Student: What surface of the target does this antibody Fv cover?

Tutor: A mostly helical face and the tail that follows it, on a stretch of Transmembrane and TPR repeat-containing protein 2. Every structure and outcome here is a computed view of the interface, with no laboratory measurement behind it.

Student: The target sequence is: MPMLLLAIFVARLEDLKAFSPYPAALMNLGAILHLNGRLQKAEANYLRALQLKPDDIITQSNLRKLWNIMEKQGLKTSKT

The starting antibody is: VH: QVQLTESGPGLVAPSQSLSITCTVSGFSRPSIGDHWVRQPPGKGLEWLVVIWWDDDKNYNSALKSRLSISKDNSKSQVFLKMNSLQTDDTAMYYCAREFLMQYWGQGTTLTVSS VL: DIELTQSPATLSVTPGDSVSLSCRASQSVHFAVHWYQQKSHESPRLLIKYADSLESGIPSRFSGSGSGTDFTLSINSVETEDFGMYFCQQIRSTPRTFGGGTKLEIK

Tutor: Numbering runs sequentially along each chain, rather than by an antibody scheme. Residues marked heavy-chain or light-chain are the binder's, and all others are the target's.

Student: The first design is light-chain Arg92Phe, in CDR-L3. The arginine forms a salt bridge with Glu43, packs against Trp67 and hydrogen-bonds to the Leu75 backbone.

Tutor: The modelled interaction gets much weaker, and no reliable pose emerges. Phenylalanine offers bulk but no charge or side-chain hydrogen bond, which this site probably needs.

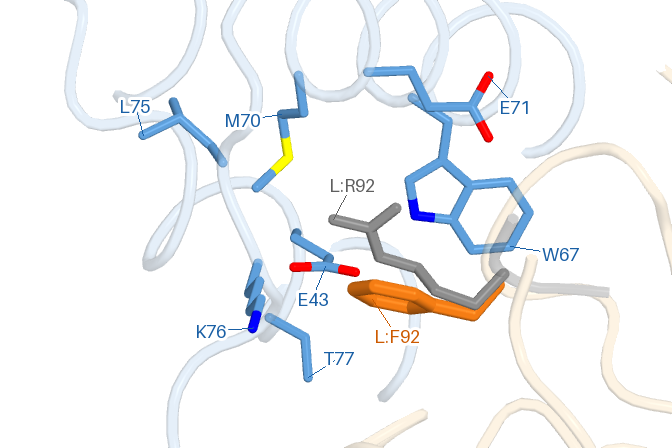
Light-chain Arg92Phe overlaid on the earlier pose near Glu43, Trp67 and Leu75, with the old side chain gray, the new one orange and target residues blue. The close-ups each come from a single predicted structure, whose polar contacts are dashed; the text goes by what most predictions agree on, which may be fewer bonds.

Student: What about light-chain Ser53Val, in CDR-L2? The serine hydrogen-bonds to the Gln51 backbone.

Tutor: That strengthens the modelled interaction and becomes the running best. Valine rests against Gln51 and Pro54, and covering the nonpolar proline ring seems worth more than the lost bond.

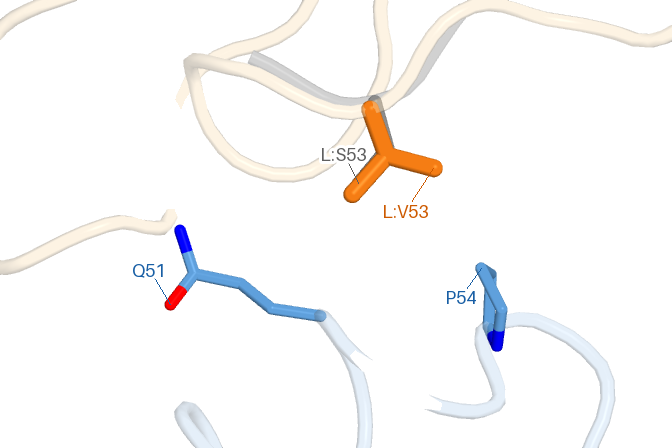
Light-chain Ser53Val beside Gln51 and Pro54.

Student: Next is heavy-chain Asp54Ser + Phe99Trp. The CDR-H2 aspartate pairs with Arg64, and the CDR-H3 phenylalanine lies against Gln60 and Trp67.

Tutor: The modelled interaction weakens, so neither is kept. Tryptophan additionally reaches Leu63 and Arg64, but serine only grazes Arg64, and several CDR-L3 contacts vanish. This pair alone cannot show which swap is responsible.

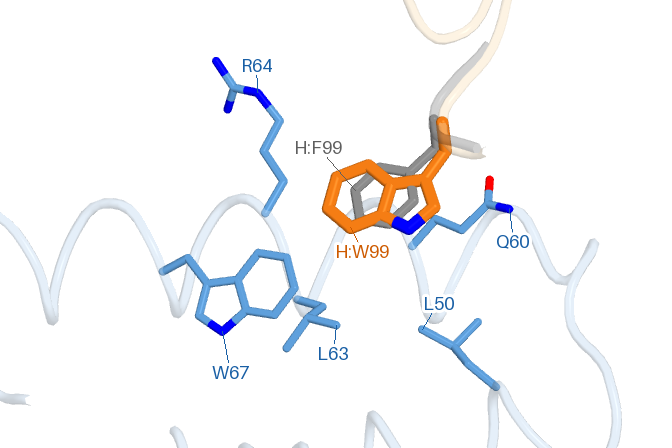
Heavy-chain Phe99Trp among Gln60, Leu63, Arg64 and Trp67.

Student: And light-chain Arg92Asn? Here the arginine touches Glu43, Trp67 and Leu75, and also hydrogen-bonds to Thr77.

Tutor: A far weaker modelled interaction follows, with no dependable placement. Asparagine is polar but short and neutral, suggesting that reach and positive charge matter.

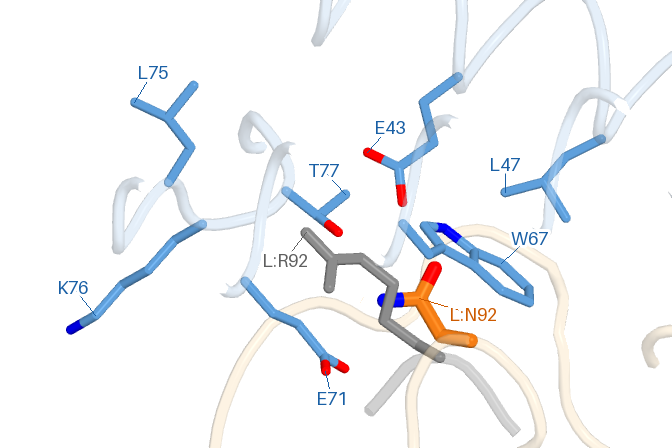
Light-chain Arg92Asn overlaid on the earlier pose near Glu43, Trp67 and Thr77.

Student: What does heavy-chain Asp54Ser do alone, replacing that salt bridge partner of Arg64?

Tutor: It makes the modelled interaction much weaker. Serine hardly meets Arg64, and light-chain Val53 loses Pro54. The missing negative charge is the likely cause. Since the earlier pair suffered less, its tryptophan may have compensated in part.

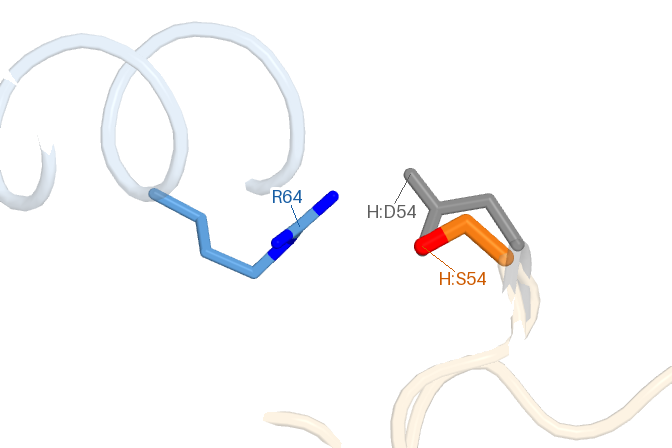
Heavy-chain Asp54Ser next to Arg64.

Student: Now heavy-chain Trp53Asp + light-chain Ser93Tyr. The tryptophan only brushes Ser61 and Arg64, and the serine only brushes Glu71.

Tutor: The modelled interaction gets stronger, and both enter the running best. Aspartate forms a salt bridge with Arg64, and tyrosine hydrogen-bonds to the Thr77 backbone. Heavy-chain Asn58 also gains a bond to Asn68, while some packing on Leu47 and Pro54 goes. Either swap could contribute.

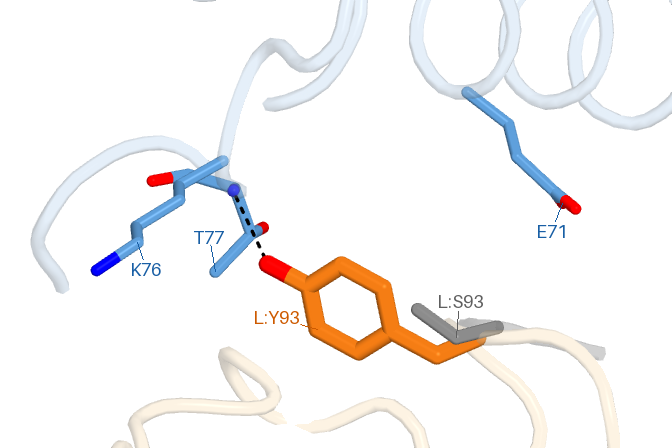
Light-chain Ser93Tyr near Glu71, Lys76 and Thr77.

Student: How does light-chain Tyr50Gly fare? This CDR-L2 tyrosine covers Leu50 and Pro54, with a backbone hydrogen bond to Gln51.

Tutor: The modelled interaction is about the same, and the tyrosine stays. Glycine holds no lasting contact and a few others disappear, so the contacts don't explain this tolerance.

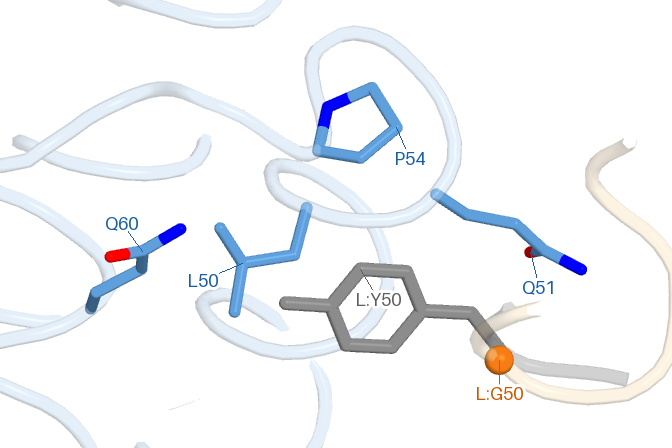
Light-chain Tyr50Gly near Leu50, Gln51 and Pro54.

Student: And light-chain Tyr50Asn, replacing the same ring on Leu50 and Pro54?

Tutor: Again the modelled interaction hardly moves, and the running best stands. Asparagine just skims Pro54, while light-chain Lys49 loses Pro54 and light-chain Asp52 loses Gln51. In this design, the rest of the interface apparently suffices.

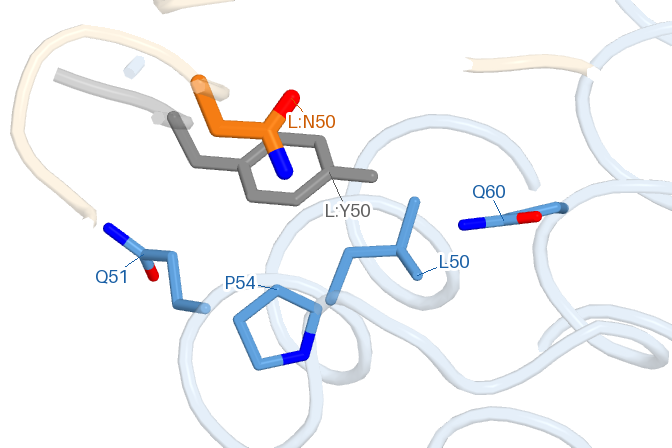
Light-chain Tyr50Asn near Leu50, Gln51 and Pro54.

Student: Heavy-chain Asp54Glu lengthens the side chain paired with Arg64. What happens?

Tutor: The modelled interaction holds steady, so aspartate remains. Glutamate bridges to both Arg64 and Lys65. Set beside the serine result, this suggests that charge matters more than length.

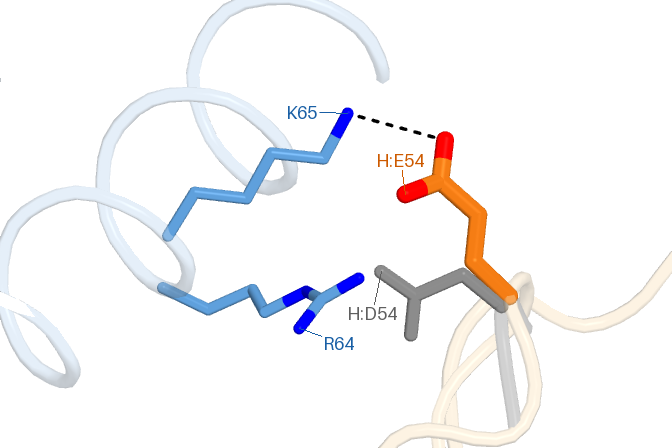
Heavy-chain Asp54Glu beside Arg64 and Lys65.

Student: Then comes heavy-chain Phe99Val + light-chain Arg92Gly. The phenylalanine contacts Gln60, Leu63, Arg64 and Trp67, and the arginine contacts Glu43, Trp67, Leu75 and Thr77.

Tutor: The modelled interaction becomes far weaker, leaving no trustworthy pose. Losing the arginine could be enough, given its earlier replacements, so the valine's effect is unknown.

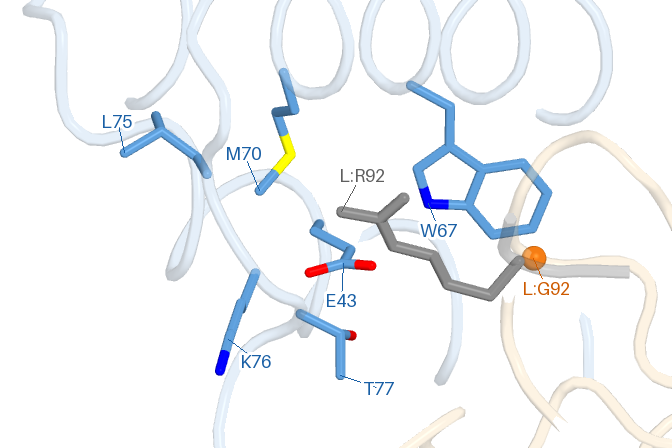
Light-chain Arg92Gly overlaid on the earlier pose near Glu43, Trp67 and Leu75.

Student: What about light-chain Ile91Leu, where isoleucine sits against Trp67?

Tutor: There is little change in the modelled interaction, and isoleucine is retained. Leucine meets the same ring, so either hydrophobic shape seems to serve.

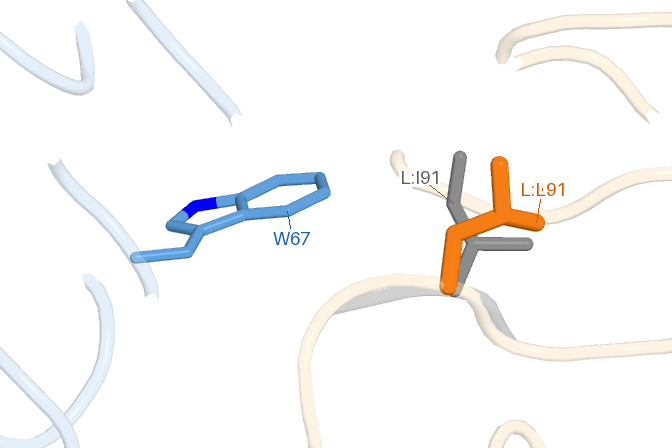
Light-chain Ile91Leu against Trp67.

Student: Next, heavy-chain Ile32Gln + Asp56Tyr. The CDR-H1 isoleucine leans on Ile57, and the aspartate hydrogen-bonds to Asn68.

Tutor: The modelled interaction stays level, and the pair is not adopted. Glutamine still leans on Ile57, adding hydrogen bonds to its backbone and to Gln60. Tyrosine lies against Asn68 and bonds to Lys72. Such bonds may only replace ones made with water, or the swaps may offset each other.

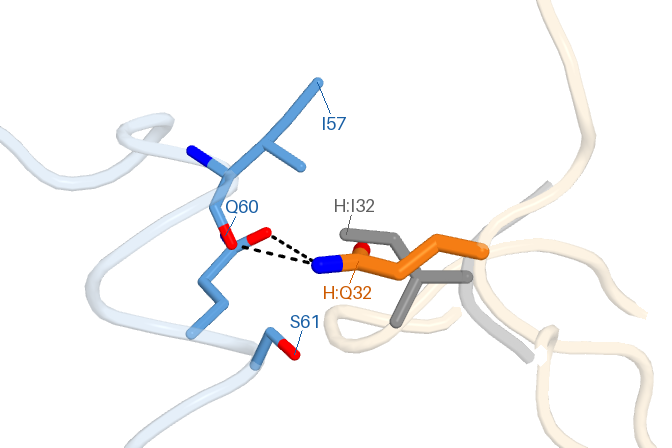
Heavy-chain Ile32Gln near Ile57, Gln60 and Ser61.

Student: And heavy-chain Leu100Ala, in CDR-H3? The leucine now makes only glancing contact with Pro54 and Gln60.

Tutor: This gives a stronger modelled interaction and becomes the running best. Alanine has no persistent target contact, and light-chain Phe31 loses Arg48, so the contacts don't account for the gain. Perhaps a smaller side chain eases crowding.

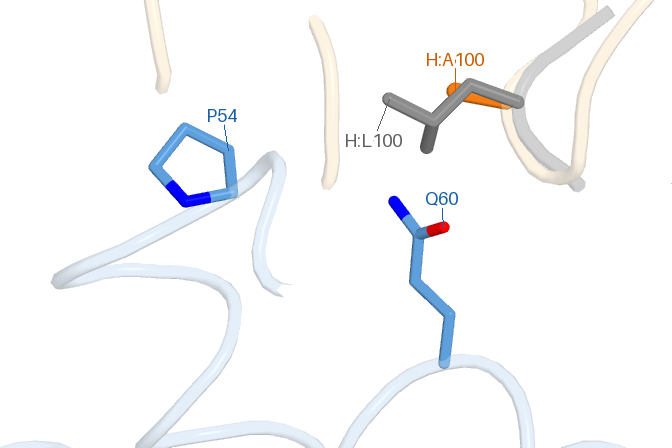
Heavy-chain Leu100Ala near Pro54 and Gln60.

Student: Heavy-chain Asp53Trp restores the original residue in place of one paired with Arg64. How does that go?

Tutor: The modelled interaction is essentially unchanged, so aspartate stays. Tryptophan spreads over Ser61, Arg64 and Lys65. Packing can apparently substitute for charge here, which cautions against crediting the aspartate for the earlier gain.

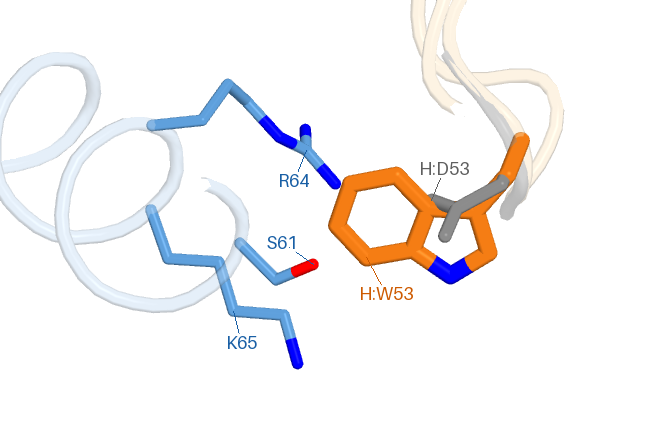
Heavy-chain Asp53Trp beside Ser61, Arg64 and Lys65.

Student: What does light-chain Tyr50Gly do in the current running best? The tyrosine still touches Leu50, Gln51 and Pro54.

Tutor: This time the modelled interaction gets weaker, and the swap is dropped. Glycine scarcely reaches Gln51. The ring may matter more with heavy-chain Leu100 trimmed, since both lay near Pro54.

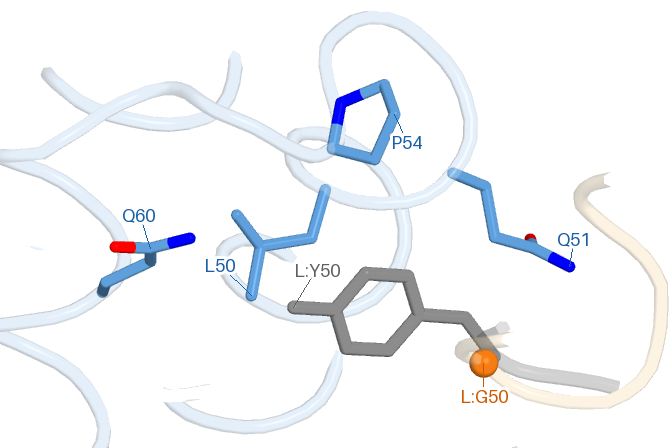
Light-chain Tyr50Gly near Leu50, Gln51 and Pro54.

Student: Now heavy-chain Trp52Gln + light-chain Tyr93Asn. The tryptophan rests on Arg64, and the tyrosine rests on Glu71 and bonds to the Thr77 backbone.

Tutor: The modelled interaction comes out much as before, and neither is taken up. Glutamine keeps the packing on Arg64, asparagine barely reaches Glu71, and heavy-chain Asp53 loses its salt bridge. Light-chain Arg92 gains contacts with Glu43 and Thr77, possibly compensating.

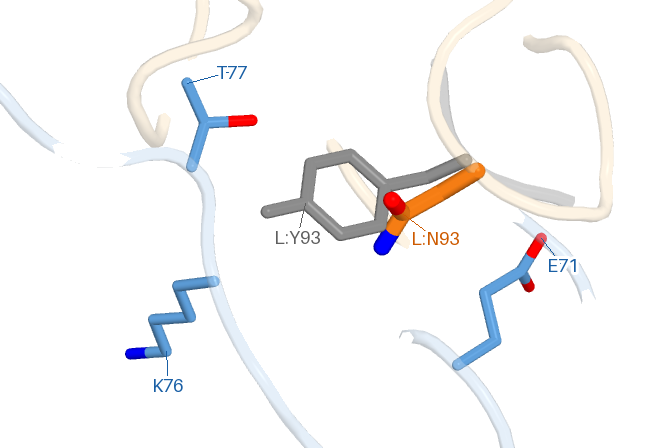
Light-chain Tyr93Asn near Glu71, Lys76 and Thr77.

Student: What about light-chain Val29Pro + Tyr50Thr? The CDR-L1 valine lightly touches Thr77, and the tyrosine contacts Leu50, Gln51 and Pro54.

Tutor: The result is a weaker modelled interaction, so the running best stands. Proline makes no stable contact, threonine only grazes Leu50, and light-chain His30 trades Ser78 and Thr80 for Thr77. Either the lost ring or a reshaped loop could be responsible.

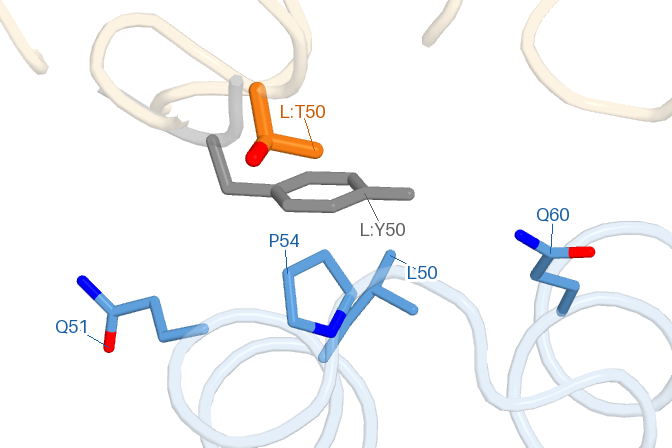
Light-chain Tyr50Thr near Leu50, Gln51 and Pro54.

Student: Which design is best overall?

Tutor: The one carrying heavy-chain Trp53Asp + Leu100Ala and light-chain Ser53Val + Ser93Tyr. Its modelled interaction is far stronger than the starting design's, and its interface is confidently predicted.

Its sequence is: VH: QVQLTESGPGLVAPSQSLSITCTVSGFSRPSIGDHWVRQPPGKGLEWLVVIWDDDDKNYNSALKSRLSISKDNSKSQVFLKMNSLQTDDTAMYYCAREFAMQYWGQGTTLTVSS VL: DIELTQSPATLSVTPGDSVSLSCRASQSVHFAVHWYQQKSHESPRLLIKYADVLESGIPSRFSGSGSGTDFTLSINSVETEDFGMYFCQQIRYTPRTFGGGTKLEIK

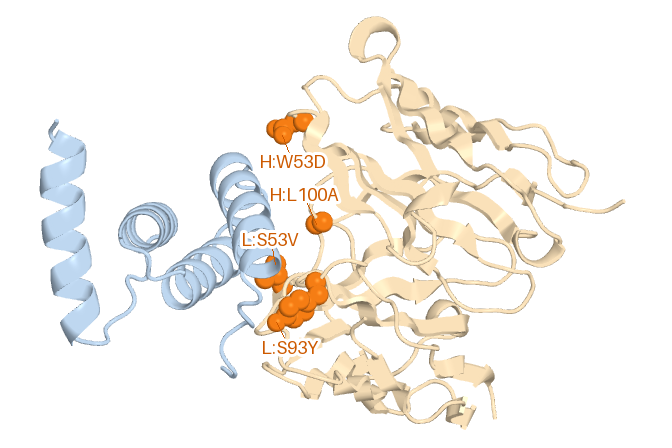
The whole final complex, with the target pale blue, the binder pale orange and side chains that differ from the start as orange spheres.

Student: So what does this target want from a binder?

Tutor: The predictions most clearly favor two charged anchors. One is light-chain Arg92, which in the final model pairs with Glu43 and Glu71, packs on Trp67 and bonds to the Leu75 backbone. The other is aspartate or glutamate at heavy-chain 54, facing Arg64.

Between them, the favored designs cover Trp67 with heavy-chain Phe99 and an isoleucine or leucine at light-chain 91. Around Pro54, the predictions prefer valine at light-chain 53 and a small alanine at heavy-chain 100, with light-chain Tyr50 retained. Heavy-chain 53 accepts aspartate or tryptophan, while heavy-chain 32, 52 and 56 and light-chain 93 look adaptable, though their replacements appear only in pairs.

The predictions argue against neutralizing either anchor, or removing light-chain Tyr50 once heavy-chain Leu100 is trimmed. Extra hydrogen bonds alone are no assurance of stronger predicted binding.